# Tuning an antibody against nucleoside 2-deoxyribosyltransferase

Our target is nucleoside 2-deoxyribosyltransferase, from an enzyme family that moves deoxyribose between bases. The site spans loops and neighbouring helices, where acidic side chains lie among aromatic ones.

Here is the target: MQKKIYIAGQFEYADDISSKMRELEKRGFLITHDWTKFESYQDDCVKMGKSAELDIDGVKNAEILICVMTDGEYEYRGTFTEIGCALGLGKKIIIINNNNNRESFCMTNCFYHHPAIIHVDSWEECLKLPCIFK

And here is our starting antibody Fv: VH: QVQLQESGPGLVKPSQTLSLTCTVSAYSNSPFNLWNWIRQHPGKGLEWIGYIAFSGFTRYNPSLKSRVTISRDTSKNQFSLKLSSVTAADTAVYYCARLHVRTALDSWGQGTTLTVSS VL: DIQMTQSPSSLSASVGDRVTITCRASQNIKDRLAWYQQKPGKVPKPLIYSGSTLQSGVPSRFSGSGSGTDFTLTISSLQPEDVATYFCHQKYGGTQTFGAGTKLELK

Predicted complex (target, then binder):
Amino acid sequence: MQKKIYIAGQFEYADDISSKMRELEKRGFLITHDWTKFESYQDDCVKMGKSAELDIDGVKNAEILICVMTDGEYEYRGTFTEIGCALGLGKKIIIINNNNNRESFCMTNCFYHHPAIIHVDSWEECLKLPCIFK
Amino acid sequence: QVQLQESGPGLVKPSQTLSLTCTVSAYSNSPFNLWNWIRQHPGKGLEWIGYIAFSGFTRYNPSLKSRVTISRDTSKNQFSLKLSSVTAADTAVYYCARLHVRTALDSWGQGTTLTVSS
Amino acid sequence: DIQMTQSPSSLSASVGDRVTITCRASQNIKDRLAWYQQKPGKVPKPLIYSGSTLQSGVPSRFSGSGSGTDFTLTISSLQPEDVATYFCHQKYGGTQTFGAGTKLELK
């Protein structure tokens, strides 16, 4: 059975997140929505709304939400929206944050600390989790 | 085709704040565009100053971070650089440029020369 | 902070020569490296991105190779219009760093 994954993260790191998606695909996973390959927005609220629909459908269709949250200064507002969706649907959620021993700005958000979330220090540790390891 | 144009003073006195504005034609609100300031000292290489993203998120060169503010005015298709407490070492050609996160710095302004002189 | 060490700092070559310029990153940057050409009095323009992908409109005599820490720009047969300064540029991890540049001149 092919496991379905949605990867969330910062737009500025889209090429790194795209590489992670390709790595998971080579391991036999399905990426439910590749937001890193989206065409540019054009100040069009309809197109922005469509992007939000595709992102949420990606979370709904996934079994696992992986959140790449490694930037200590970033707020991750979109990612926390996706985390809230995944929590409400009972999805498995993994946060990757390599700053676990130092305060990151995203750790000031109470949803970061939700007890259902699995926390790992790196992408490599994420790949070793029983829900990912194959 | 995105076109960028820098504007601002050519001369600034030491200890003052440099203020530059980049006007962007065909401005795009794509989340994959980073709007950069880059400078080139006389006869030297390029130094990245910082960027502002579609979301308003900023990131700065650590060596300049304490003196730099980058901001935007989306109603005017502009983004701006403020560099405080300038010295002669800040004399350079200043460029604005678009980085597409999947590719490269593919659109540059013509550059504006800033001289810091008493 | 990621340092980019570019070599050589200057280079003289004849028309038709194969030219090789290198950049080394202080840590693994995967393929997040681009090459730029700056002619005297002009703004930089991209030649190569993602380590080896040729920018649209760039002559095929330009090529890029490498990943991780070691990257190479090659001009297979130097032309007179290739006289310029060449820079590498990394964008891994949010901050950006340019190499110091390689000034290429004709003999």

Numbering runs sequentially along each chain. Antibody residues are labelled heavy or light, and all others belong to the target. Every structure here is predicted, and every effect comes from comparing computed assessments of the interface, with nothing measured. We judge each trial against the current lead, initially the starting design.

## Heavy Pro31→Phe + heavy Tyr51→Ala

We begin with two mutations. Heavy Pro31, in CDR-H1, rests against the target's Phe11 and Tyr41, while heavy Tyr51, in CDR-H2, touches Glu12.

Together they are expected to hurt badly. No reliable pose emerges, so we have no contacts to interpret and cannot blame either mutation alone.

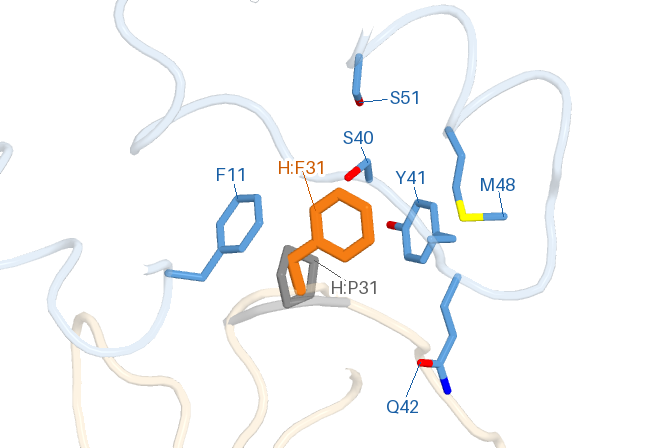
Heavy Pro31→Phe, with the old side chain gray, the new one orange, and target residues including Phe11 and Tyr41 blue. The close-ups each come from a single predicted structure, whose polar contacts are dashed; the text counts only contacts that most of the models share.

## Heavy Ser55→Asp

Heavy Ser55, in CDR-H2, only grazes Glu12, Tyr74 and Arg77.

Aspartate is expected to help greatly, and this variant becomes the current lead. It hydrogen-bonds to Tyr74 and, through its backbone, to Arg77. Nearby, Glu12 gains a hydrogen bond from heavy Tyr51 and a salt bridge from heavy Arg59, and heavy Phe54 meets Phe11. The whole loop seems to settle better, outweighing a hydrogen bond lost by light Arg32.

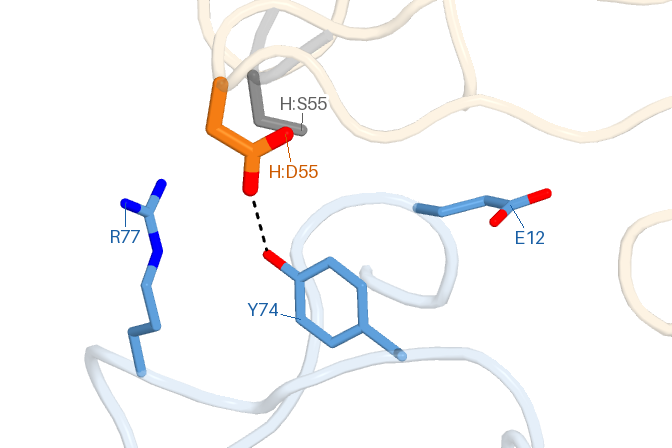
Heavy Ser55→Asp beside target Glu12, Tyr74 and Arg77.

## Heavy Arg102→Phe

In CDR-H3, heavy Arg102 forms a salt bridge with Asp15 and a hydrogen bond to the backbone of Thr36.

The mutation is expected to help, and we carry it forward. The ring lies against Ala14, Asp15, Ser18 and Thr36, while light Arg32 picks up a salt bridge to Asp15. This helical patch probably suits a broad nonpolar face, with the light chain answering its charge.

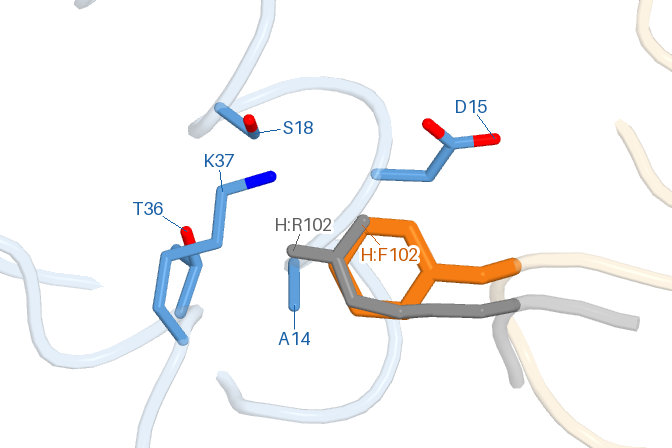
Heavy Arg102→Phe with target Ala14, Asp15, Ser18 and Thr36.

## Light Lys30→Tyr

Over in CDR-L1, light Lys30 pairs with Asp16 but also sits near the positive Lys20.

We expect little difference from tyrosine, so the current lead stands. The new residue finds no lasting contact. Perhaps removing both an attraction and a repulsion evens out.

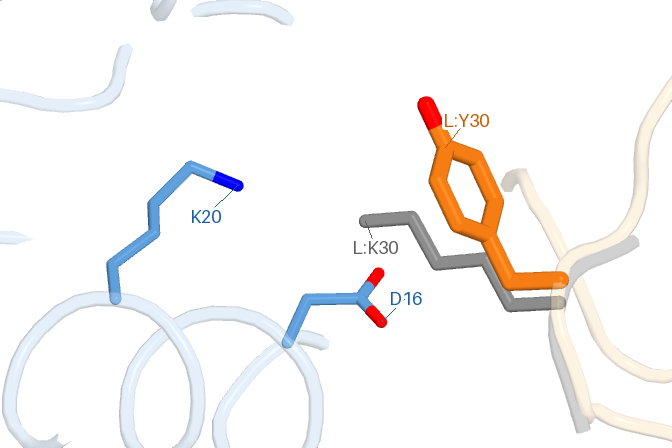
Light Lys30→Tyr near target Asp16 and Lys20.

## Heavy Asn29→Ser + light Arg32→Lys

Now both chains change. Heavy Asn29, in CDR-H1, brushes Ser40, Tyr41 and Asp43. Light Arg32, in CDR-L1, forms salt bridges with Asp15 and Asp16.

This pair is expected to help, and both mutations join the current lead. Serine nestles against Tyr41 and Gln42 and hydrogen-bonds to their backbone, while lysine keeps only the Asp15 bridge. The serine's closer fit may contribute, but this trial cannot divide the credit.

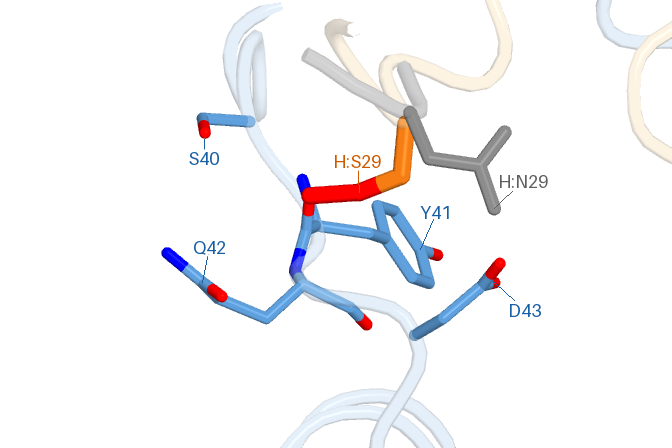
Heavy Asn29→Ser along target Ser40, Tyr41, Gln42 and Asp43.

## Heavy Val101→Trp

Heavy Val101, in CDR-H3, sits against Glu12. What happens with tryptophan there?

It is expected to hurt severely. The antibody can no longer be placed with confidence, so contacts offer no explanation, though the large ring may simply lack room.

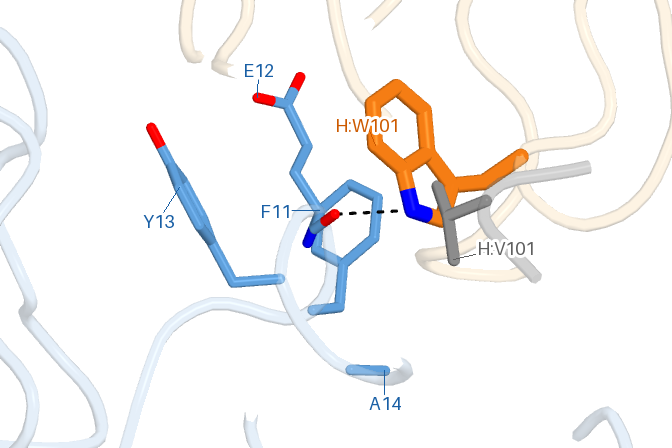
Heavy Val101→Trp with target Phe11, Glu12, Tyr13 and Ala14.

## Heavy Tyr27→Phe

This trial removes the hydroxyl from heavy Tyr27, a CDR-H1 residue that just reaches Asp43.

The predicted effect is neutral, and we keep tyrosine. Phenylalanine makes no consistent contact, suggesting that this position lies at the margin of the interface.

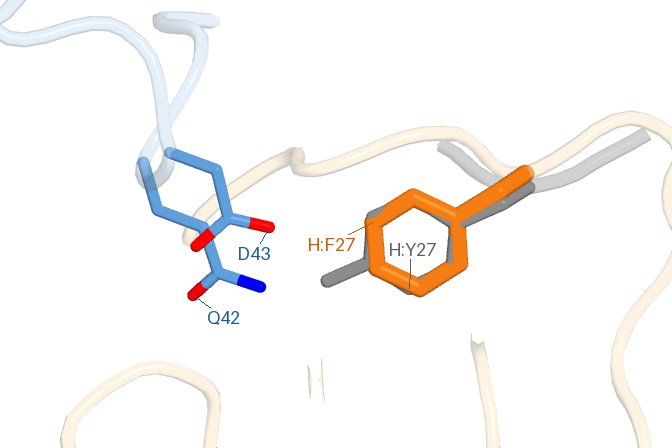
Heavy Tyr27→Phe near target Gln42 and Asp43.

## Heavy Ser29→Met + light Gly94→Tyr

Recall that heavy Ser29 bonds to the backbone of Tyr41 and Gln42. Light Gly94, in CDR-L3, skims Glu12 and Tyr13.

The combination is expected to hurt. Methionine loses those bonds, while tyrosine reaches Tyr13, Asp71 and the backbone of Thr70. Light Lys91 gains a bridge to Asp15, but Glu12 loses its bonds to heavy Tyr51 and heavy Arg59 and lies near the like-charged heavy Asp55. That disturbance may be the cost, though either mutation could be responsible.

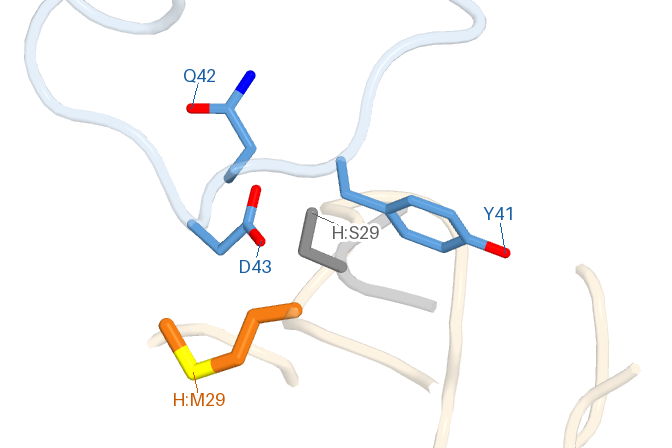
Heavy Ser29→Met beside target Tyr41, Gln42 and Asp43.

## Heavy Phe32→Arg

Heavy Phe32, in CDR-H1, sits among Phe11, Ala14, Thr36 and Glu39.

Arginine here is expected to hurt a great deal. It hydrogen-bonds to the backbone of Thr36, Lys37 and Phe38, but leaves Phe11 and Ala14. Apparently the new polar bonds cannot replace that hydrophobic packing.

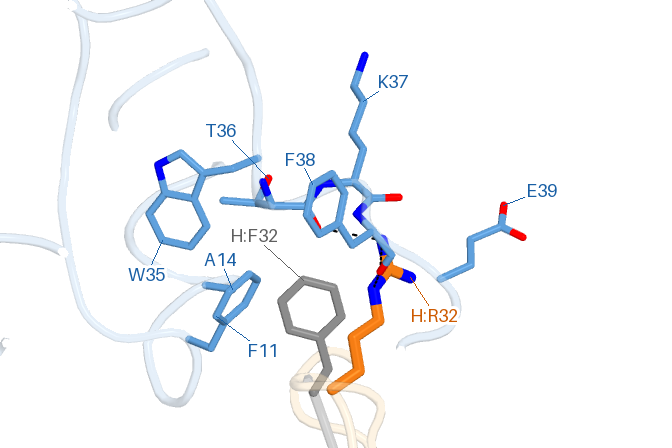
Heavy Phe32→Arg among target Phe11, Ala14, Thr36, Lys37 and Phe38.

## Heavy Ser30→Arg

In the same loop, heavy Ser30 leans on the acidic Glu39.

The mutation is expected to hurt. Yet arginine makes a salt bridge to Glu39 and a hydrogen bond to Tyr41, so the contacts do not explain the result. One possible cost is confining a long, charged side chain and stripping away its water.

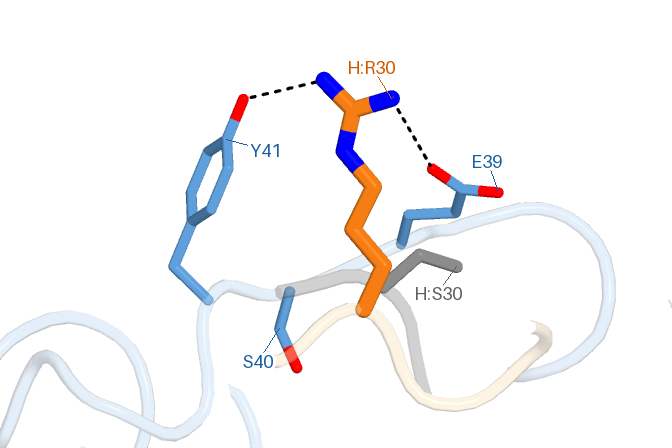
Heavy Ser30→Arg with target Glu39, Ser40 and Tyr41.

## Heavy Phe32→Asp

We return to heavy Phe32 and its contacts with Phe11, Ala14, Thr36 and Glu39, this time with a short, acidic replacement.

We expect it to hurt sharply. Aspartate touches only Phe38, and the antibody shifts, parting heavy Phe102 from Thr36 and light Lys30 from Asp16. With both charges faring poorly, the missing ring is the likely common cause.

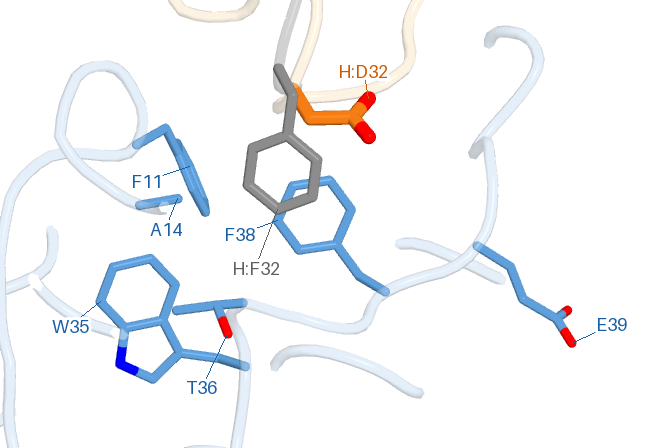
Heavy Phe32→Asp among target Phe11, Ala14, Thr36 and Phe38.

## Heavy Phe57→Leu

Heavy Phe57, in CDR-H2, lies across Glu73 and Tyr74. Leucine is also hydrophobic, but smaller.

This exchange is expected to hurt greatly. Leucine keeps only Tyr74, and Glu12 again loses heavy Tyr51 and heavy Arg59 while ending up near heavy Asp55. The ring may both cover the target and brace its own neighbours.

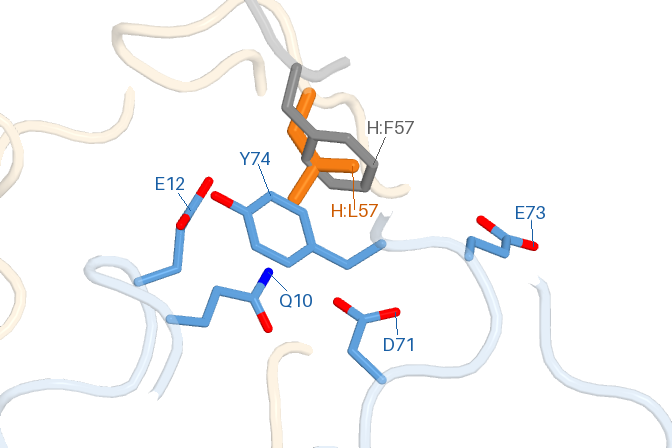
Heavy Phe57→Leu with target Glu12, Glu73 and Tyr74.

## Heavy Pro31→Met + heavy Phe32→Asn

These CDR-H1 neighbours both touch Phe11, and heavy Phe32 also meets Ala14, Thr36 and Glu39.

Changing both is expected to hurt badly. Methionine spreads over Phe11, Trp35 and Phe38, while asparagine scarcely reaches Glu39. Loss of the ring would fit the earlier single mutations, although we cannot separate it from loss of the proline.

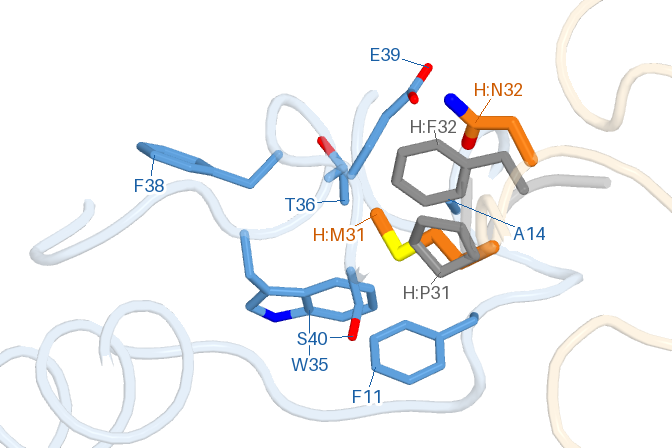
Heavy Pro31→Met + heavy Phe32→Asn near target Phe11, Trp35, Phe38 and Glu39.

## Heavy Phe57→Trp

Now heavy Phe57, resting on Glu73 and Tyr74, becomes a larger aromatic.

Tryptophan is expected to hurt, though less than leucine. It keeps both contacts, and heavy Ser30 gains a hydrogen bond to Glu39, but heavy Arg59 loses its bridge to Glu73. This spot seems to favor a ring of phenylalanine's size.

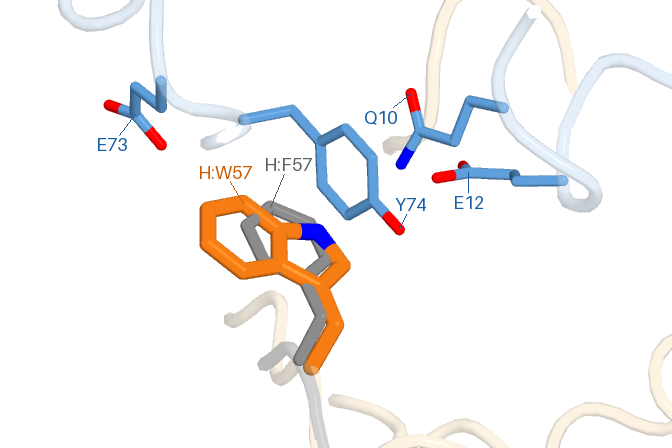
Heavy Phe57→Trp beside target Glu73 and Tyr74.

## Heavy Ser29→Tyr

Here heavy Ser29, with its bonds to the backbone of Tyr41 and Gln42, changes on its own.

Tyrosine is expected to leave things much as they are, so serine stays. The ring touches Asp43 instead, and the Asp16 salt bridge passes from light Lys30 to light Lys32. The serine's hydrogen bonds therefore appear replaceable, which cautions us against using them to explain the earlier paired mutations.

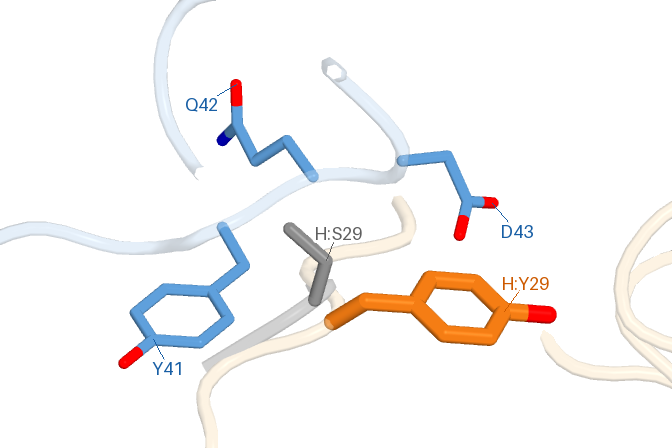
Heavy Ser29→Tyr along target Tyr41, Gln42 and Asp43.

## Heavy Phe102→Leu

In the current lead, heavy Phe102 of CDR-H3 covers Ala14, Asp15 and Thr36.

Leucine is expected to hurt severely. It retains Ala14 and Asp15 but misses Thr36. Both arginine and phenylalanine reach that residue, so spanning the patch may matter more than being hydrophobic alone.

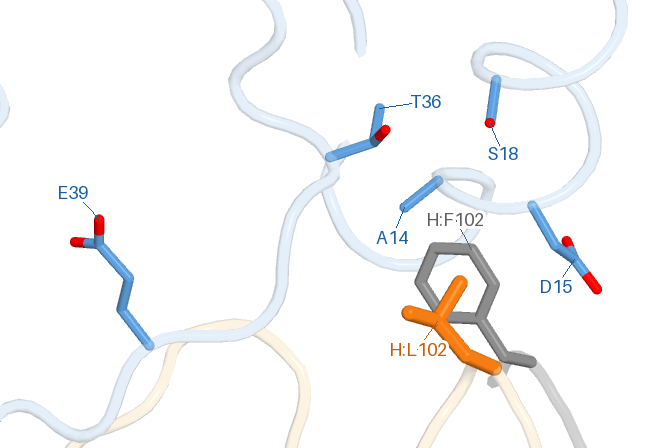
Heavy Phe102→Leu with target Ala14, Asp15 and Thr36.

## Heavy Asn29→Ser + heavy Ser55→Asp + heavy Arg102→Phe + light Arg32→Lys

The best-ranked variant carries these four mutations, which together are expected to help greatly relative to the start. Its interface is predicted with confidence.

Here is its sequence: VH: QVQLQESGPGLVKPSQTLSLTCTVSAYSSSPFNLWNWIRQHPGKGLEWIGYIAFDGFTRYNPSLKSRVTISRDTSKNQFSLKLSSVTAADTAVYYCARLHVFTALDSWGQGTTLTVSS VL: DIQMTQSPSSLSASVGDRVTITCRASQNIKDKLAWYQQKPGKVPKPLIYSGSTLQSGVPSRFSGSGSGTDFTLTISSLQPEDVATYFCHQKYGGTQTFGAGTKLELK

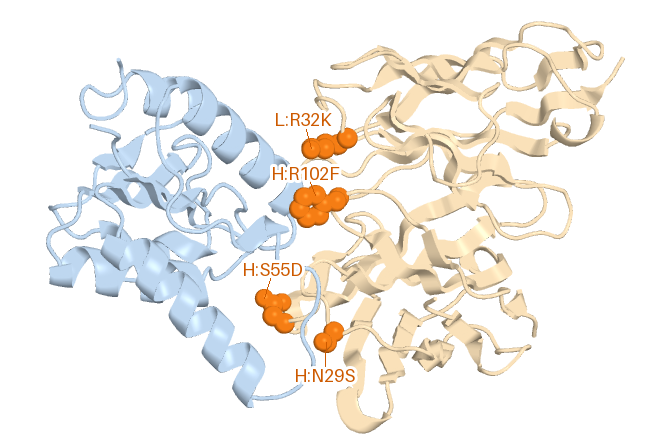
The whole final complex, with the target pale blue, the antibody pale orange, and side chains that differ from the start as orange spheres.

So what does this target want? The predictions favor three phenylalanines: heavy Phe32 against Phe11 and Ala14, heavy Phe57 across Glu73 and Tyr74, and heavy Phe102 reaching from Ala14 to Thr36. They also favor a polar network in CDR-H2, with heavy Asp55 bonding to Tyr74 while heavy Tyr51 and heavy Arg59 hold Glu12. A compact heavy Val101 fits beside that glutamate, and a positive residue at light position 32 meets Asp15. Heavy positions 27 and 29 and light position 30 look more forgiving.

The predictions argue against shrinking those rings, putting a charge at heavy position 32, placing tryptophan at heavy position 57 or 101, or unsettling the partners of Glu12. And although the site is acidic, they do not favor arginine at heavy position 30 or 32, even when it brings extra polar contacts.